# Mutating a nanobody against an ester cyclase

The target was an ester cyclase from Actinomycetospora, or possibly one domain of it. The site combined a largely hydrophobic helical surface (Tyr48 to Ala55 and Asn126 to Leu130) with strands and loops, notably Leu87 to Leu95 and Gly134 to Pro137.

Target sequence: MTIRDDIEKGTALYNKGDVDGFCSYYGPETVLTTPDGRFEGLQNIRPYVQSLYDAFPSGGVSVGRYRENGDLYFGEFTVQGVNTGPLAMPDGSQLPATHRSVEVAAVEVARAENGRIVEHRMVWDNMAFLSQLGLVPES

Starting nanobody: EVQLVESGGGLVQAGGSLGLSCSASGLTLRYYIVGWYRQAPGKQREFVARIINSDNINYADTVKGRFTISRDNAKNTVYLQMNSLKPEDTAVYYCSSGRLFGPSYWGQGTLVTVSS

In silico complex, binder last:
């Protein structure tokens, strides 16, 4: 078993809308960090991941080049899709779908312990993502 | 550490005006969605106003035409100008901030009392 195998399988499950399957590669206290925030524990990660799929129900994640050494994984991925579902707002409400296309290139770092990913950091140009949706806060 | 601090609350007569401020430390509000919410005694907290950018500003129906949200990026502050105040506007007003898909941050609230 490798971290790359888990990333590939989890990505495939996410793309099918199986958020529980994707999250099964995490431990109960995993920390996921993305440009959207820091999510500590499965109880916070799962709703966040679900909200991403709800907004982009085709999934659209493609993994790319990677390097793995010991318990650390570094990789590239892209997200490509159309926003056809509701957008989760920080206040718990939703914005209607924009029906706009996004394409975002990202990098990720994952660290595993005892067969589970315990730290996962994703980085992408969030201003470009928001600009493609027409939702840049500072405009 | 992220802190949002509301100010400007107080006692005002019906028909009057009051301006609220939300100042932030630990984050740059220009990159965040900022909203105002209020909670009257014995009631659920309700949405008042939200600003994403100049093209995406929303108000609750009960305050449209009377309240205006605005942002001053140089001061890292968001404002709520409240005009034509009614006794029904009496509440603790809260500032909230976050990013799309992200968690929210909340202030401690500022009390607005509108006397008849």
């Amino acid at each position: 078993m490798t971290i790359r195998d888990d990333i590939e399988k989890g990505t495939a499950l996410y793309n099918k809308g199986d958020v529980d399957g994707f999250c099964s590669y995490y431990g109960p206290e995993t920390v996921l960090t993305t440009p959207d925030g820091r999510f500590e524990g499965l109880q916070n990660i799962r709703p966040y991941v679900q909200s991403l799929y709800d907004a982009f129900p085709s999934g659209g994640v493609s993994v790319g080049r990677y390097r793995e050494n010991g318990d650390l994984y570094f990789g590239e991925f892209t997200v490509q899709g159309v926003n056809t579902g509701p957008l989760a707002m920080p206040d718990g409400s939703q914005l209607p779908a924009t029906h706009r296309s996004v394409e975002v290139a990202a990098v990720e770092v994952a660290r595993a312990e005892n067969g589970r990913i315990v730290e996962h950091r994703m980085v992408w140009d969030n201003m470009a993502f928001l600009s493609q949706l027409g939702l840049v806060p500072e405009s | 550490e992220v802190q949002l601090v509301e100010s400007g609350g107080g006692l005002v007569q019906a028909g009057g005006s009051l301006g609220l401020s939300c100042s932030a430390s630990g984050l740059t509000l220009r990159y965040y969605i900022v909203g105002w919410y209020r909670q009257a005694p014995g009631k659920q907290r309700e949405f008042v106003a939200r600003i994403i950018n100049s093209d995406n500003i929303n108000y609750a129906d009960t305050v449209k035409g009377r309240f205006t949200i605005s942002r001053d990026n140089a001061k890292n502050t968001v404002y709520l100008q409240m005009n034509s105040l009614k006794p029904e506007d009496t509440a603790v007003y809260y500032c909230s901030s976050g990013r799309l898909f992200g968690p929210s941050y909340w202030g401690q609230g500022t009390l607005v009392t509108v006397s008849s």

Residues are numbered sequentially along each chain, without an antibody numbering scheme. All structures and binding effects came from computation rather than measurement.

Initially, the nanobody's Phe101, in CDR3, lay among the target's Asp36, Tyr48, Ser51, Leu52, Ala55, Leu87 and Phe129 and made a backbone hydrogen bond with Ala88. Its Arg50 formed a salt bridge with the target's Asp91, which also hydrogen-bonded to framework Tyr37. Mutations always refer to the nanobody, and each variant was compared with the parent, the best design up to that point.

## N56Q/G102N

If tested, N56Q/G102N would be expected to fall far behind the parent. Asn56 in CDR2 had grazed the target's Gly134 and Leu135, and Gly102 in CDR3 had brushed its Asp36, Phe39 and Pro90. The variant could not be placed reliably. Replacing glycine may have crowded the loop, but neither mutation was examined alone.

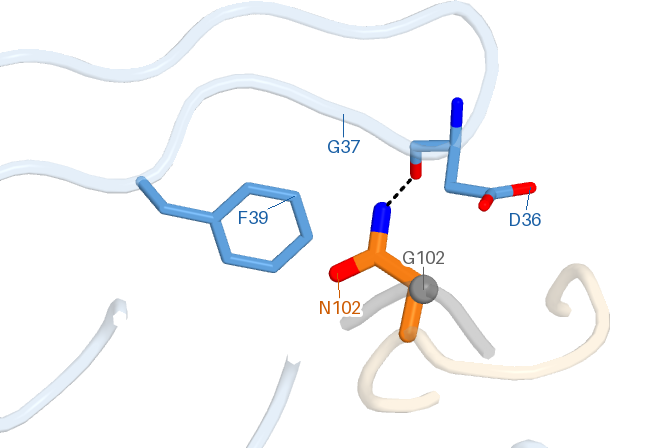
G102N near the target's Asp36, Gly37 and Phe39, with old side chains gray, new ones orange and target residues blue. Throughout, dashed lines are the polar contacts of just the one model drawn; some don't hold up in repeat predictions, and the text doesn't count them.

## G98N/F101V

Between G98N/F101V and the parent, the predicted advantage went to the parent. No dependable binding geometry emerged. Valine probably could not fill the space occupied by Phe101, although the change at CDR3 Gly98, which had skimmed the target's Pro90, may also have contributed.

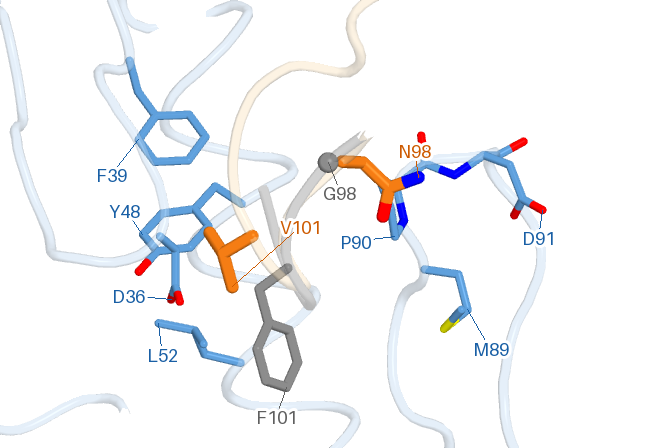
G98N/F101V laid onto the parent's pose, near the target's Asp36, Tyr48, Leu52 and Pro90.

## N53P/S54N

Within CDR2, N53P/S54N was predicted to favor binding. Pro53 stayed against the target's Val136 but gave up Asn53's hydrogen bond to that residue's backbone and its contact with Pro137. Whereas Ser54 had lacked a stable partner, Asn54 hydrogen-bonded to the backbones of the target's Gly134 and Leu135 and rested against Leu135 and Val136. These bonds, perhaps helped by proline's rigidity, may have outweighed the losses. The variant became the parent.

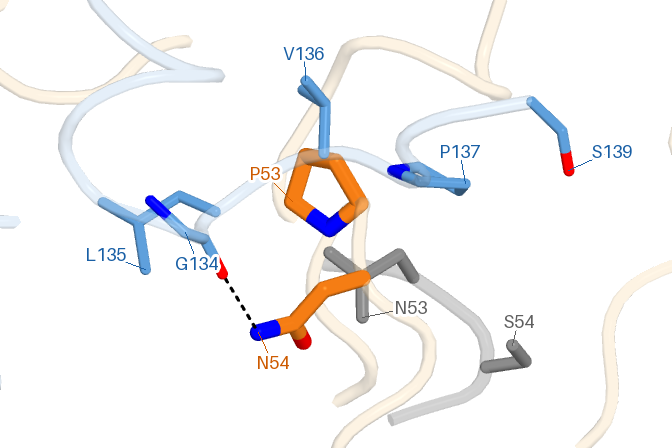
N53P/S54N beside the target's Gly134, Leu135, Val136 and Pro137.

## Y31R/S104R

Y31R/S104R was likely a major setback for modelled binding. In CDR1, Arg31 met the target's Met127, as tyrosine had. In CDR3, Arg104 kept serine's contact with the target's Pro90, hydrogen-bonded to its backbone and reached Asp91. The nanobody's Asn54 lost touch with Val136, but the contacts hardly explained so large a decline.

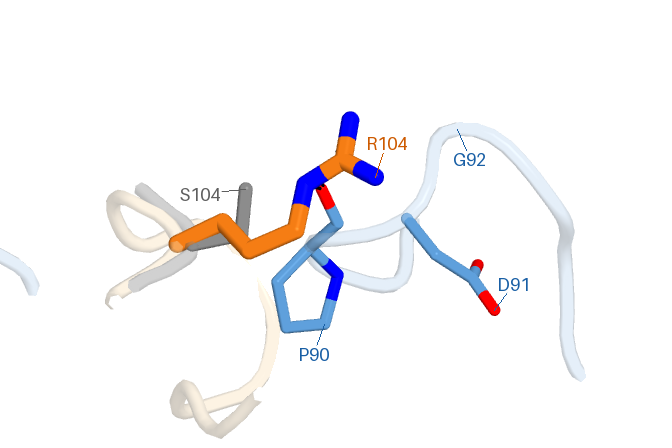
S104R beside the target's Pro90, Asp91 and Gly92.

## L100F

The computed effect of L100F was to improve target engagement. Leu100 in CDR3 had leaned on the target's Leu87, whereas Phe100 lay against Met89, Leu95, Leu130 and Leu135. The broader ring apparently suited this hydrophobic cluster, burying more nonpolar surface. This mutation was carried forward.

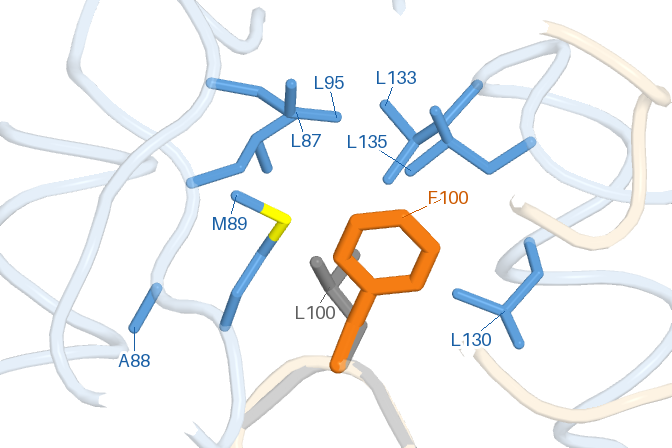
L100F among the target's Leu87, Met89, Leu95, Leu130 and Leu135.

## R99Q

In a test, R99Q would be expected to come out about level with the parent. Arg99 in CDR3 had hydrogen-bonded to the backbone of the target's Pro35, while glutamine only grazed Pro90, Met127 and Leu130. That bond therefore seemed dispensable. The parent was kept.

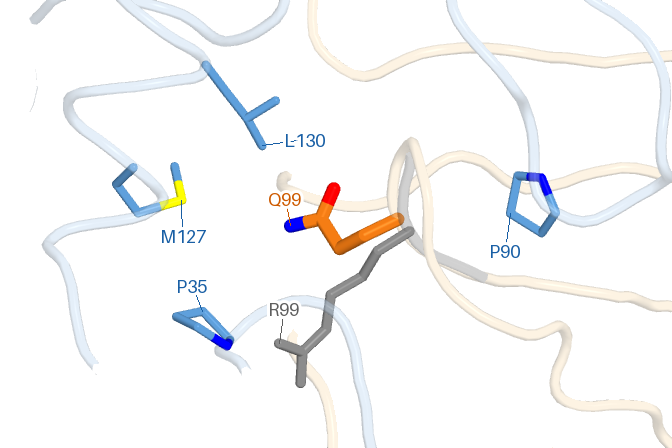
R99Q near the target's Pro35, Pro90, Met127 and Leu130.

## D55G

D55G against the parent was roughly a tie in predicted binding. Neither aspartate nor glycine at this CDR2 position made lasting contact with the target, which probably explains why removing the charge mattered little. Asp55 was retained.

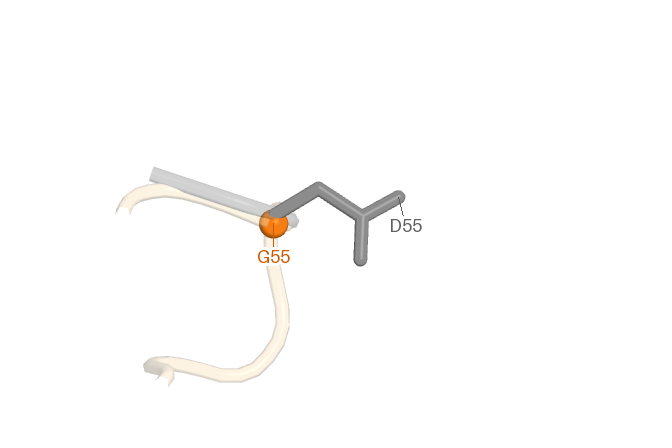
D55G, with no target residue close enough to be drawn.

## R50K/F101W

R50K/F101W was predicted to disfavor binding strongly. The model found no convincing arrangement for the complex. Arg50 in CDR2 had engaged the target's Met89, Asp91 and Ser93, and lysine preserves its charge but offers fewer hydrogen-bond donors. Tryptophan may also have been too bulky for the Phe101 pocket. The two effects could not be separated.

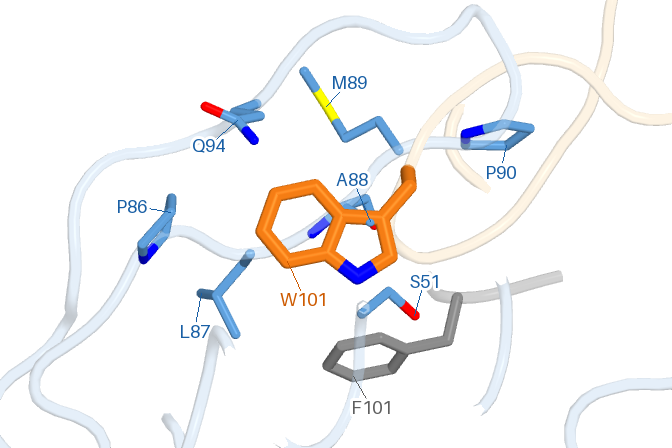
F101W laid onto the parent's pose, near the target's Ser51, Leu87, Ala88 and Met89.

## F100W/F101N

F100W/F101N was likely a large step backward in computed binding. Trp100 left Phe100's hydrophobic cluster and took over much of Phe101's pocket, including the target's Leu52, Ala55, Leu87 and Phe129. Asn101 kept Asp36 and Tyr48 as neighbors and hydrogen-bonded to Ser51. Despite a few new contacts elsewhere, the nanobody's Arg50 lost Met89 and its salt bridge with Asp91. One large ring apparently could not replace two in separate places.

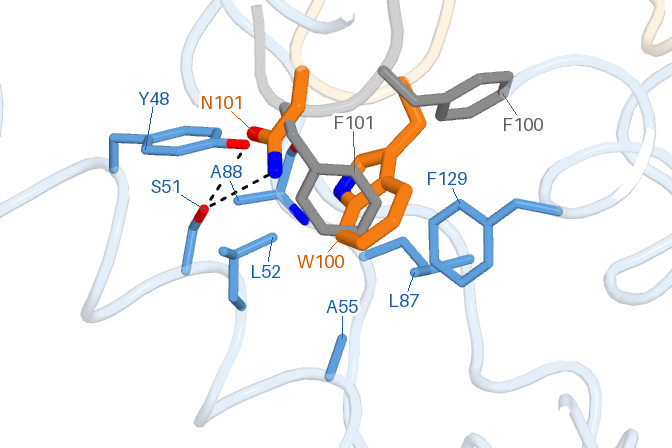
F100W/F101N among the target's Tyr48, Ser51, Leu52, Leu87 and Phe129.

## I52M/F100M

The modelled effect of I52M/F100M was to reduce engagement. Position 52 in CDR2 traded a glancing contact with the target's Leu95 for one with Met89. Met100 touched Leu87, Met89 and Leu135 but missed Leu95 and Leu130, and the nanobody's Arg50 lost its hydrogen bond to Ser93. A flexible chain may have filled the cluster less well than a ring, though Met52 could share responsibility.

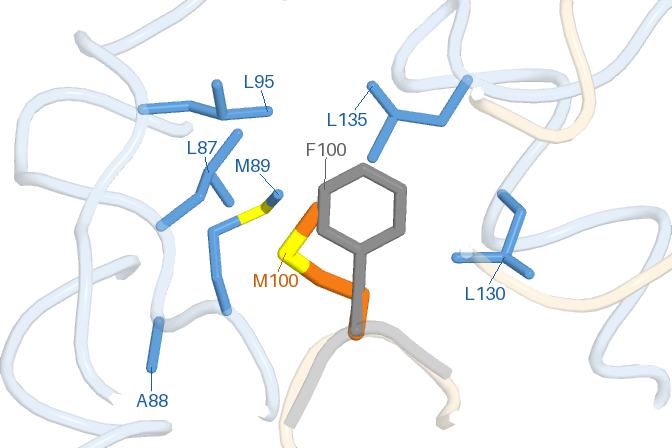
F100M among the target's Leu87, Met89, Leu95, Leu130 and Leu135.

## V34T/S104A

If tested, V34T/S104A would be expected to finish ahead of the parent. Neither valine nor threonine at CDR1 position 34 engaged the target consistently, and Ala104 rested on the target's Pro90 just as serine had. The contacts did not explain the gain. Both mutations entered the parent.

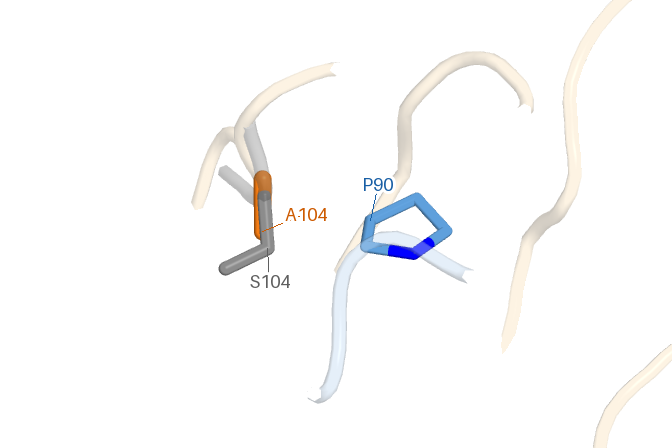
S104A beside the target's Pro90.

## F101Q

With F101Q set against the parent, the parent held a large predicted advantage. Glutamine kept the backbone hydrogen bond to the target's Ala88 and added bonds to Ser51 and Ala88, but lost Leu52, Ala55, Leu87 and Phe129. The nanobody's Arg50 also lost its bond to Ser93. This single mutation suggested that polar bonds could not compensate for leaving the hydrophobic pocket unfilled.

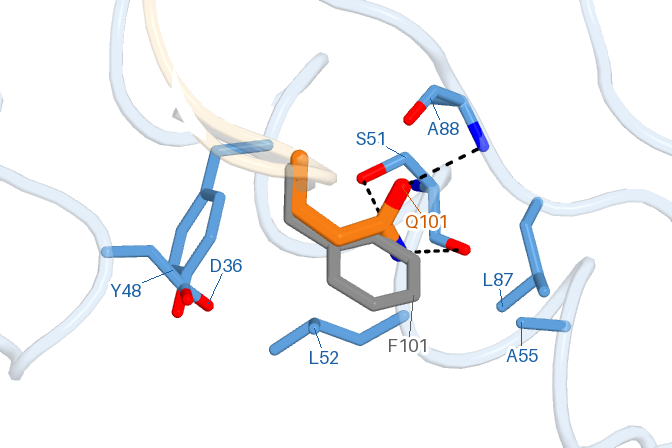
F101Q among the target's Tyr48, Ser51, Leu52, Ala55 and Ala88.

## N56I/R99Q

N56I/R99Q had an essentially neutral influence on predicted binding. Position 56 had no steady partner before or after, and Gln99 exchanged arginine's hydrogen bond to the target's Pro35 backbone for one to Asn126. Position 99 again appeared tolerant of glutamine. The parent was unchanged.

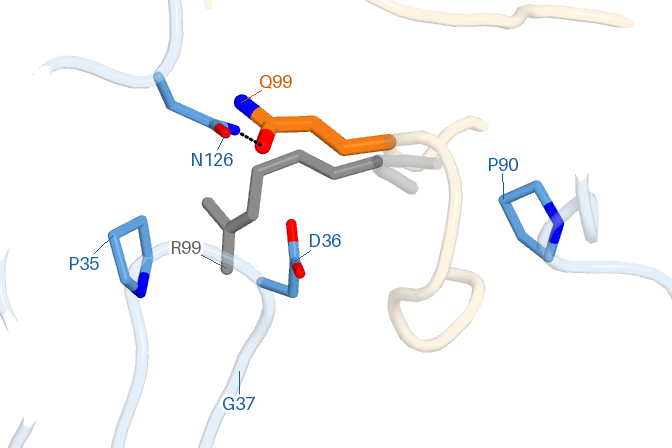
R99Q near the target's Pro35, Asp36 and Asn126.

## R30Y/F101I

R30Y/F101I was likely a severe setback for computed binding. The variant's placement was too uncertain to assign contacts. Isoleucine is hydrophobic but lacks Phe101's broad, flat ring and may have fitted the pocket poorly. Replacing CDR1 Arg30, which had lain against the target's Pro137, could also have mattered.

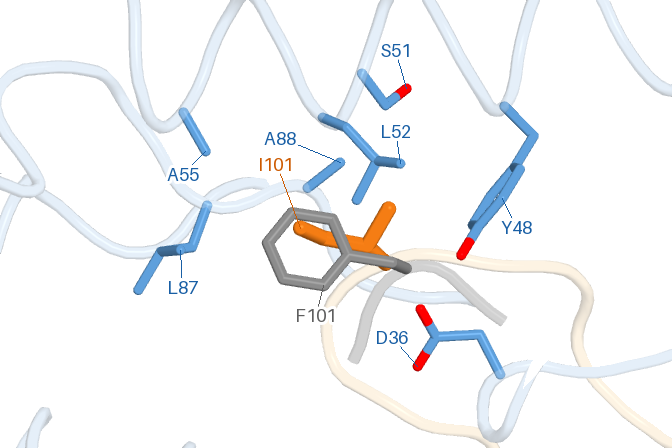
F101I near the target's Tyr48, Leu52, Ala55 and Leu87.

## R30G/I33N

The predicted effect of R30G/I33N was weaker engagement. Gly30 lost arginine's contact with the target's Pro137. Asn33, also in CDR1, still touched the target's Met89 and Pro90, but offered them a polar amide in place of a hydrocarbon. Either change could account for the decline, and the parent was kept.

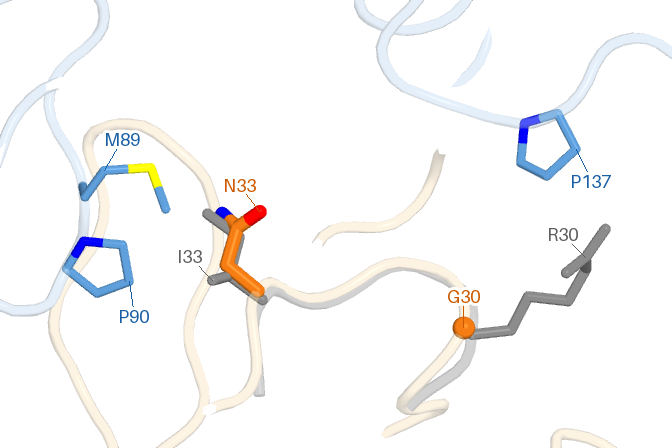
R30G/I33N near the target's Met89, Pro90 and Pro137.

## What the predictions favor

The best design was V34T/N53P/S54N/L100F/S104A. Its predicted binding was far better than that of the starting nanobody, and its interface was modelled with confidence.

Final nanobody: EVQLVESGGGLVQAGGSLGLSCSASGLTLRYYITGWYRQAPGKQREFVARIIPNDNINYADTVKGRFTISRDNAKNTVYLQMNSLKPEDTAVYYCSSGRFFGPAYWGQGTLVTVSS

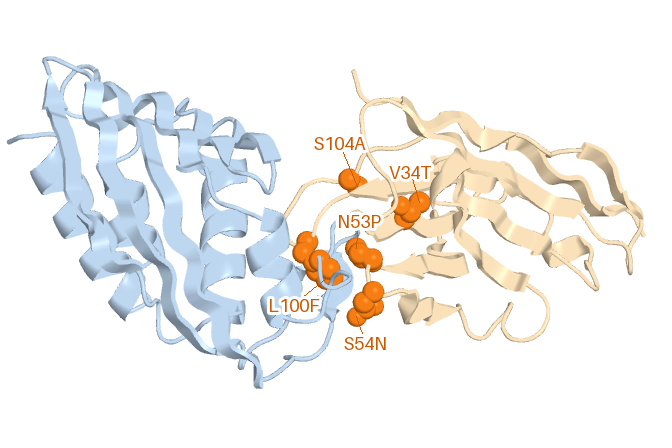
The final complex, with the target pale blue, the nanobody pale orange and side chains that differ from the start shown as orange spheres.

Above all, the predictions favored two phenylalanines in CDR3. Phe101 filled the pocket lined by the target's Tyr48, Leu52, Ala55, Leu87 and Phe129, while Phe100 covered Met89, Leu95, Leu130 and Leu135. Every variant replacing either ring in this pair fared worse, although most carried a second mutation.

Around this core, the favored design used Arg50 and Tyr37 to bind the target's Asp91, and Pro53 with Asn54 to engage the Gly134 to Val136 loop. Nonpolar Ile33 and Ala104 met the target's Pro90, and Arg30 met Pro137. Nanobody positions 55, 56 and 99 tolerated some change.

The predictions argued most clearly against a polar side chain at position 101. On evidence from paired mutations only, they also discouraged resizing that residue, enlarging Gly102, disturbing Arg50, making position 33 polar, or placing arginines at 31 and 104.